Side-chain changes in a minibinder against a Mycoplasmatota phosphoesterase

The target is a phosphoesterase from Mycoplasmatota.

Target sequence: MLKKHGIVKILCISDIHGNKSLAEYILTNTEHDISLSMGDTELDDSWVKSHFTYAIAGNNDFSSSLGDYSIVKIFDYKIFMTHGHLFGGYNTLMNYELLLKATSKLDDINLFAFGHSHFPLFFNEQNNEKAFLNPGSITYPRFGSEPSFAIINLNIDNNKIEKVEFINPTKIKK

Starting binder sequence: MLRIYIPKKIFDEIKKEKEDLVEYLLDNGLITVKGENELTVELEFNLSKMSEEDWRAFTRFFRERVKVANEIDEELRRQ

Predicted starting complex, target first:
Amino acid sequence: MLKKHGIVKILCISDIHGNKSLAEYILTNTEHDISLSMGDTELDDSWVKSHFTYAIAGNNDFSSSLGDYSIVKIFDYKIFMTHGHLFGGYNTLMNYELLLKATSKLDDINLFAFGHSHFPLFFNEQNNEKAFLNPGSITYPRFGSEPSFAIINLNIDNNKIEKVEFINPTKIKK
Amino acid sequence: MLRIYIPKKIFDEIKKEKEDLVEYLLDNGLITVKGENELTVELEFNLSKMSEEDWRAFTRFFRERVKVANEIDEELRRQ
Repeated sequence: MLKKHGIVKILCISDIHGNKSLAEYILTNTEHDISLSMGDTELDDSWVKSHFTYAIAGNNDFSSSLGDYSIVKIFDYKIFMTHGHLFGGYNTLMNYELLLKATSKLDDINLFAFGHSHFPLFFNEQNNEKAFLNPGSITYPRFGSEPSFAIINLNIDNNKIEKVEFINPTKIKK
Repeated sequence: MLRIYIPKKIFDEIKKEKEDLVEYLLDNGLITVKGENELTVELEFNLSKMSEEDWRAFTRFFRERVKVANEIDEELRRQ
């Protein structure tokens, strides 16, 4: 069996908070191979499941049957998806050293994707294959950020993230 | 090297308020600006050469903004 080559584009959206039309716009108008929702959609599970490849529940997704986390495999690359509200608050989610400590027992994971803080961040040490991503919120940005989502270019031949792009969906021009 | 993407507005604020610190870090290769767009700047941090004091001085601004966000979020949840 031939091994797959090339770049997998991963569309990452979090903290939609009911902004269905903007989420639909992003999903329709952004080239991607896989889409991830890191929770707090406040939308019906049926909508979420039909529009995202993988999705988990956030702290404001009351009555959702989606799980609090998911482990996604893209060939040999493993992504741990969680909203992040169970990691002891915003201080941990915005602190590289605390994130490393909180995830130290999850050695077989390449990327931790989360949300909750509404603040776009990416951390990746070149000598450590463990990476951390928060795409921000498309609706309610915090900490002086703008509405945002992220696209990751994953190289499946070497399991490295080659590019991270943060995009403000309210500024996409014709 | 640690790759970090942060909001451009936050980096611009740090540059404005901590000009001497940022110039020191850039001039000594402790941080490098790898690229930017309208939303974010890509930084590389040389943690092996950077003192804990330099790291904490740069990141203190983020921690203060985290506190403000927590206070706002807690107020909204009291409803």

All structures and effects on binding described here are computed predictions, presumably reasonable but not measured.

Round 1. The binder variant R3→H + P7→L + E44→D + A69→I has lower predicted affinity than the starting design. In the starting binder, R3 hydrogen-bonds to target N124 and the backbone of I161, while P7 rests on target F119, P120 and S145. Binder E44 hydrogen-bonds to target Q126, and A69 lies against target F143. The variant cannot be placed reliably on the target. Shorter polar side chains may miss their partners and larger nonpolar ones may crowd theirs, but no single change can be blamed.

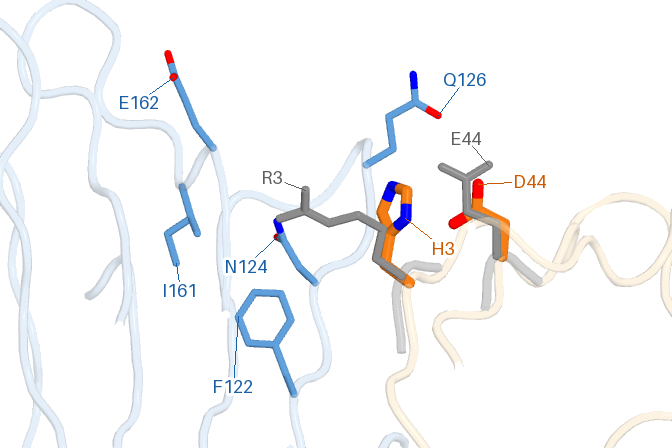
Binder changes R3→H + E44→D near target N124, Q126 and I161, with old side chains in gray, new ones in orange and target residues in blue. In every panel, a dashed line is a polar contact in that particular model; only those that persist from model to model count as bonds in the text.

Round 2. In the K9→D variant, the modelled interaction with the target is weakened. K9, in the binder's first helix, lies against target E146 and forms a salt bridge with it. Aspartate would replace that attraction with two neighbouring negative charges, a plausible reason why no dependable binding mode emerges.

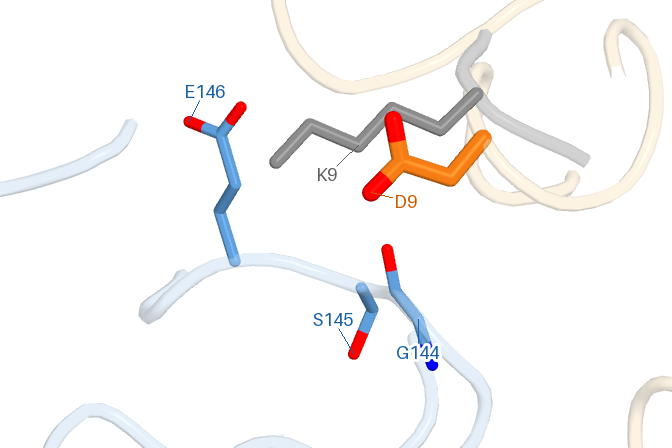
Binder K9→D, overlaid on the earlier design's pose, beside target G144, S145 and E146.

Round 3. One would expect the R63→F variant to bind about as tightly as the starting design. R63, in the binder's third helix, only grazes target N91, whereas phenylalanine settles against target M94 and N95. The added contact brings no clear benefit, and the change is not kept.

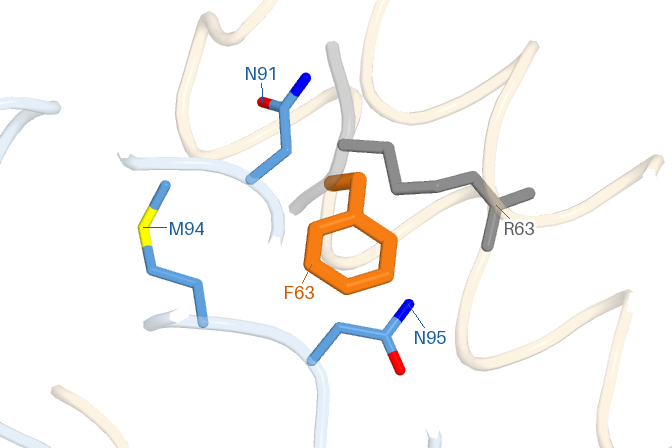
Binder R63→F with target N91, M94 and N95.

Round 4. With D73→N on the binder, predicted binding is down against the starting design. D73, in the third helix, packs against and hydrogen-bonds to target Y90 and forms a salt bridge with target R142. Asparagine is similar in size but neutral, and the variant's position is uncertain. It may give up the charge pair without being able to reach a substitute partner.

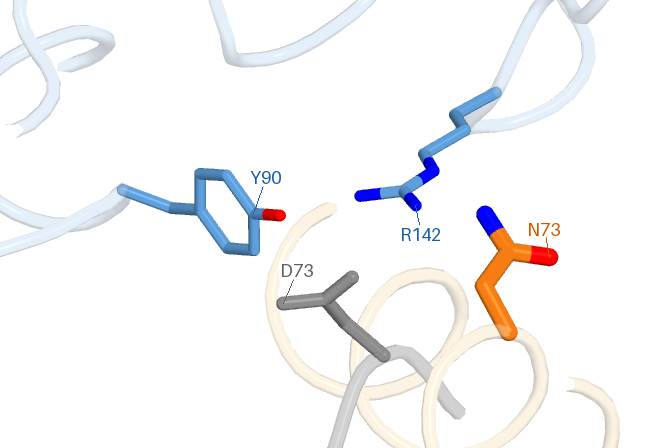
Binder D73→N, overlaid on the earlier design's pose, with target Y90 and R142.

Round 5. Following R3→I + K9→Y + L39→M + R77→K, predicted binding to the target is reduced. Isoleucine cannot make the side-chain hydrogen bonds of binder R3, and tyrosine cannot keep the salt bridge from K9 to target E146. Before the change, the binder's loop residue L39 nestles among target E146, S148, F166, I167 and N168, while R77 only brushes target N59 and N60. The lost polar contacts may matter, but without a reliable complex or separate variants the cause stays open.

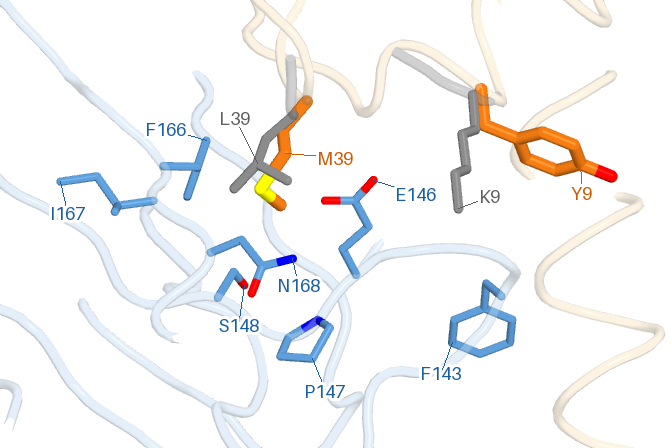
Binder L39→M + K9→Y with target E146, S148, F166, I167 and N168.

Round 6. The binder variant R3→K + Y5→K + K9→E + N37→H has decreased predicted affinity relative to the starting design. Y5, on the binder's first strand, pairs its backbone with target F122 and lays its ring against target F122, V164 and F166. Binder N37 hydrogen-bonds to the backbone of target F166. No convincing arrangement is found for the variant. Possible causes include a charge on the nonpolar patch at position 5, repulsion between binder E9 and target E146, and loss of the branched hydrogen-bonding group of R3.

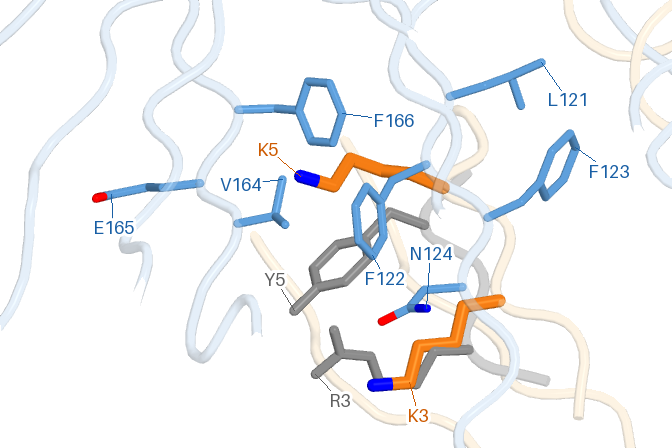
Binder R3→K + Y5→K, overlaid on the earlier design's pose, with target F122, N124, V164 and F166.

Round 7. In the F62→M variant, the interaction is predicted to weaken. F62, in the binder's third helix, sits against target F119. Methionine is also hydrophobic, yet the variant has no well-defined placement, which suggests that a flat, rigid ring suits this aromatic partner better than a flexible chain.

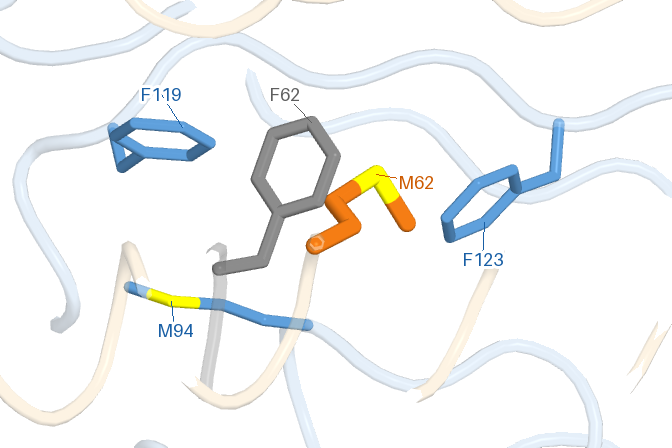
Binder F62→M with target M94, F119 and F123.

Round 8. One would expect the Y5→V + E44→L + N70→G + D73→Q variant to bind more tightly than the starting design. Binder V5 keeps the backbone pairing with target F122 and the packing on F122 and F166, but no longer reaches V164. L44 gives up the hydrogen bond to target Q126, and G70 loses contact with target Y90 and only skims F143. Q73 trades target Y90 and the salt bridge for hydrogen bonds to the backbone of target P141, F143 and G144, while lying against R142. Glutamine's extra length may allow what asparagine did not in round 4, although no change is isolated here. All four are carried forward in the best design so far.

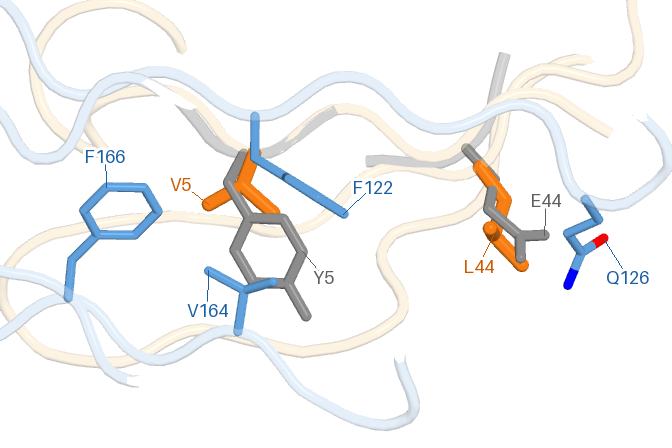
Binder Y5→V + E44→L with target F122, Q126, V164 and F166.

Round 9. With T40→Y on the binder, computed binding is down against the best design so far. T40, on the third strand, touches target F166. A tyrosine could in principle stack on that ring, but the variant cannot be positioned with confidence, so the site may lack room for it.

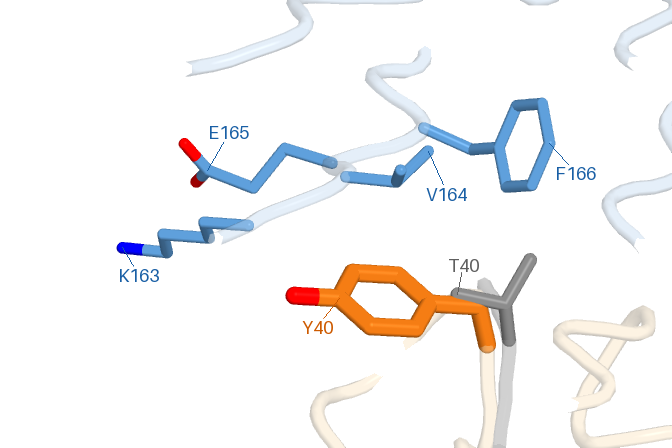
Binder T40→Y with target K163, V164, E165 and F166.

Round 10. Following P7→A, predicted binding is greatly reduced. P7, on the binder's first strand, fits against target F119 and P120, and no trustworthy complex is obtained with alanine. The leucine-containing variant of round 1 also fared worse. Proline's ring probably offers both a matching shape and a constrained backbone.

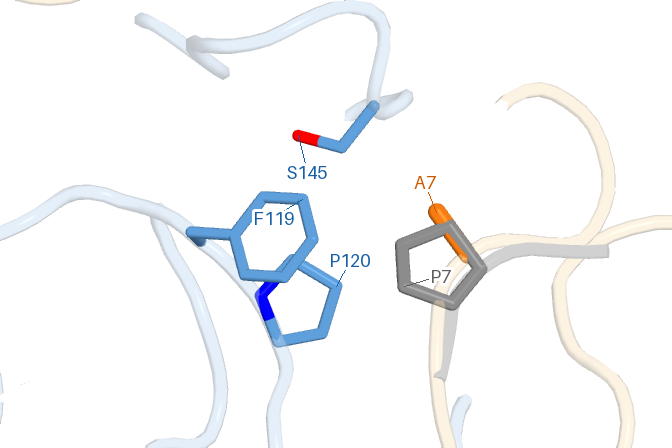
Binder P7→A with target F119, P120 and S145.

Round 11. The binder variant R63→M has much higher predicted affinity than the best design so far. Where arginine makes only glancing contact with target N91 and N95, methionine packs against the target's helical residues N91 and M94. Binder W55 also gains contact with target Y96. A flexible, uncharged side chain may help the third helix seat on this surface. Phenylalanine reached M94 without a clear gain in round 3, so shape may matter too, though that was on a different background. M63 is carried forward.

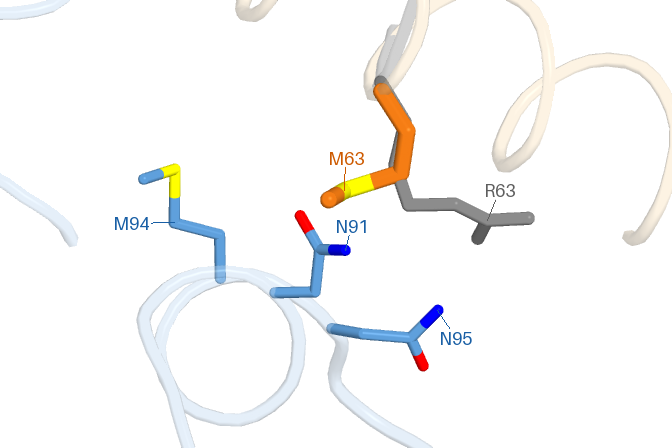
Binder R63→M with target N91, M94 and N95.

Round 12. In the L2→A variant, the modelled interaction is severely weakened. L2, on the binder's first strand, lies against target Y96 and N124. The variant has no settled position on the target, probably because a methyl group is too small to cover the tyrosine ring and support this end of the strand.

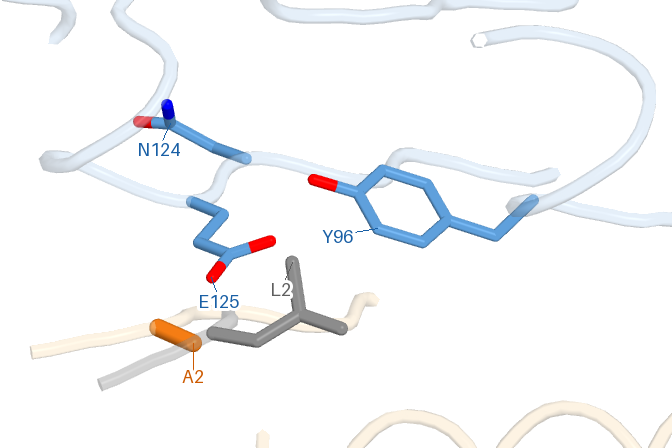
Binder L2→A with target Y96, N124 and E125.

Round 13. One would expect the V66→A variant to bind far more weakly than the best design so far. V66, in the binder's third helix, meets a hydrophobic cluster formed by target M94, F119 and F143. Alanine offers that cluster less surface, which may contribute in this background, but the variant's placement is too uncertain to confirm it.

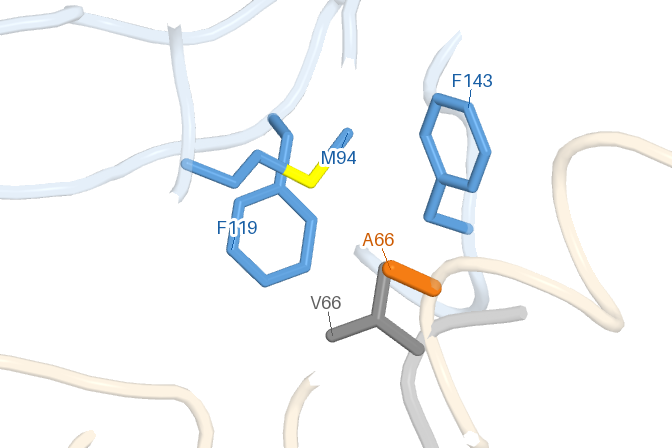
Binder V66→A, overlaid on the earlier design's pose, with target M94, F119 and F143.

Round 14. With R3→Y on the binder, predicted binding is down against the best design so far. Tyrosine preserves the backbone pairing with target N124 and packs against target F122 and N124, but arginine's side-chain hydrogen bonds to N124 and the backbone of target I161 disappear. A new salt bridge forms between binder E38 and target K171. Neither it nor the ring contact appears to make up for those bonds, and R3 stays.

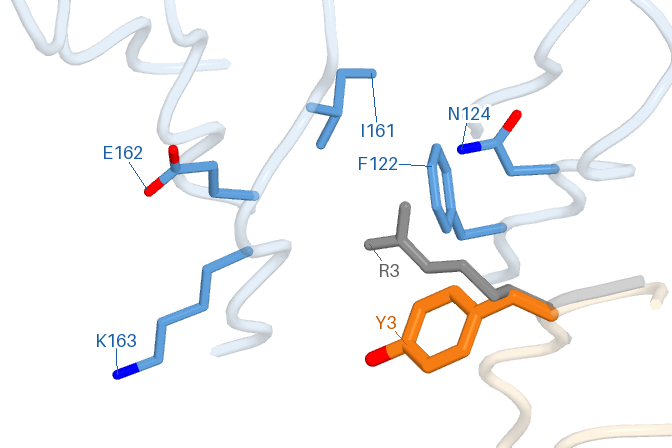
Binder R3→Y with target F122, N124 and I161.

Round 15. Following E38→L + L39→I + A69→L + G70→Q, computed binding is sharply reduced. Beforehand, binder E38 lies at the fringe of target E146 and K171, and L39 packs against target E146, F166, I167 and N168. A69 and G70, in the third helix, lightly touch target F143 and G144. The variant yields no reliable complex. Larger helix residues may crowd that target loop, or isoleucine's branching may spoil the fit at position 39, but the effects cannot be separated.

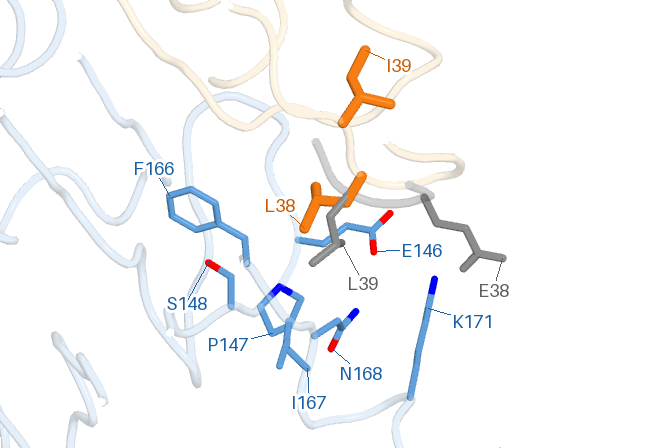
Binder L39→I + E38→L, overlaid on the earlier design's pose, with target E146, F166, I167, N168 and K171.

Round 16. The binder variant L2→Q has much lower predicted affinity than the best design so far. Glutamine is closer than alanine to the size of the leucine that contacts target Y96 and N124, yet again no clear binding mode is found. Together with round 12, this suggests that the position needs both bulk and nonpolar character.

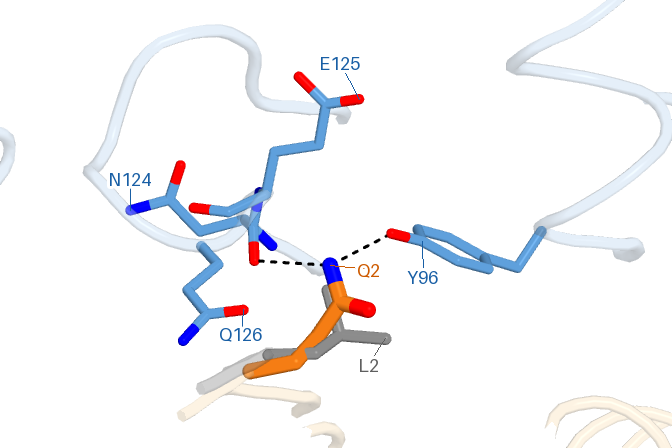
Binder L2→Q with target Y96, N124, E125 and Q126.

Round 17. In the I4→V variant, the predicted interaction is strengthened. Both residues pack against target F123 from the binder's first strand, so the contacts do not explain the gain. Valine keeps the β-branching that suits a strand and, being a carbon smaller, may fit more easily. V4 is carried forward.

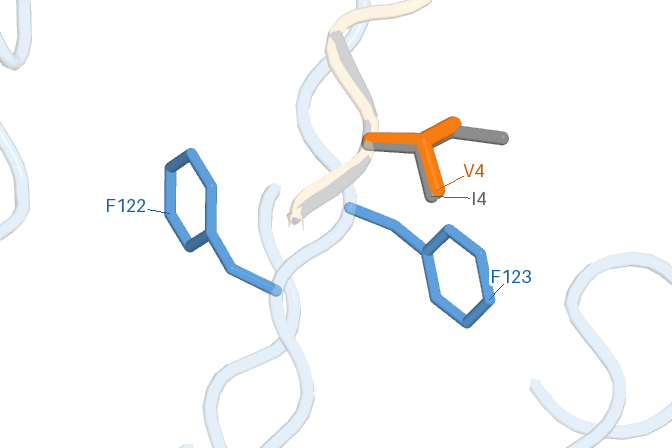
Binder I4→V with target F122 and F123.

Round 18. One would expect V66→A, now made on the design containing V4, to bind about as tightly as the best design so far. Binder A66 retains target F119 and F143 but loses M94, while Q73 gains packing against target G144. The same change caused a large predicted loss in round 13, and the backgrounds differ only at position 4. Tolerance for alanine therefore seems to depend on the rest of the interface, for reasons the contacts leave unclear. V66 is retained.

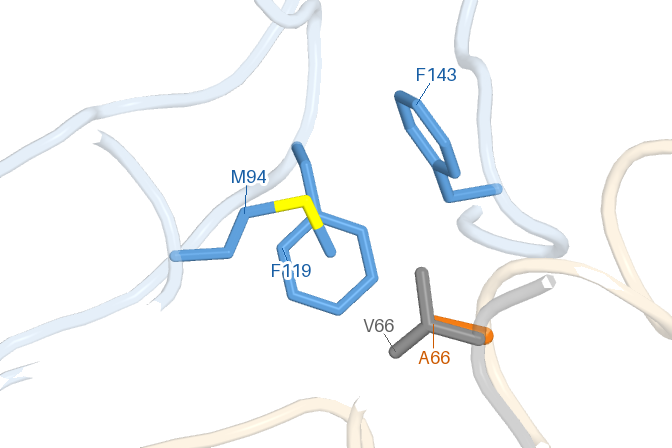
Binder V66→A with target M94, F119 and F143.

The best design overall is that of round 17, which carries I4→V + Y5→V + E44→L + R63→M + N70→G + D73→Q. Its interface is modelled with confidence, and it is predicted to bind far better than the starting design.

Final binder sequence: MLRVVIPKKIFDEIKKEKEDLVEYLLDNGLITVKGENELTVELLFNLSKMSEEDWRAFTRFFMERVKVAGEIQEELRRQ

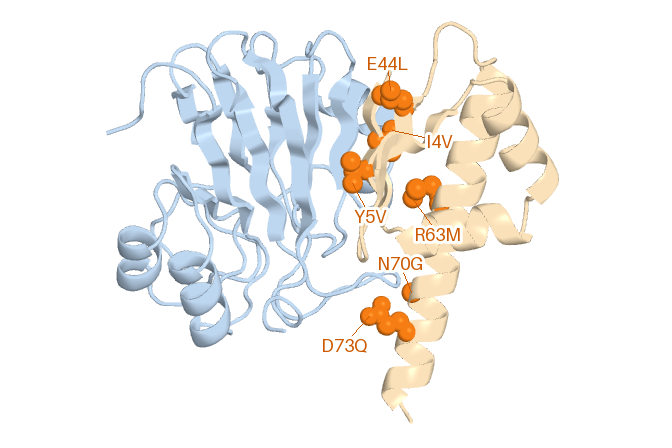
The whole final complex, with the target in pale blue, the binder in pale orange and the side chains that differ from the start as orange spheres.

The predictions favor a binder whose first strand pairs with the target backbone at F122 and N124, with the pairing extending to Q126. Along that binder strand, they favor a bulky nonpolar leucine at position 2 against target Y96, and arginine at 3 for hydrogen bonds to target N124 and I161. Compact valine is preferred at 4 against target F123, as is proline at 7 against target F119 and P120, while valine is sufficient at 5. Nearby, binder N37, L39 and a small T40 cover the region around target F166.

On the binder's third helix, the predictions favor a hydrophobic face for target M94, F119 and F143, made of an aromatic ring at 62, methionine at 63 and valine at 66, where alanine is tolerated in only one of the backgrounds tried. Polar contacts flank this face in the final model. Binder Q73 hydrogen-bonds to the target loop backbone at P141, F143 and G144, and at the other end W55 rests on target Y96 and joins R56 in engaging target E97.

The predictions argue against a small or polar residue at binder position 2, tyrosine at 3 or 40, and replacing P7 or the ring at 62. In the starting background they also disfavor an acid at 9, facing target E146, and asparagine at 73. Added bulk at binder positions 69 and 70 is suspect as well, although it appears only alongside other changes.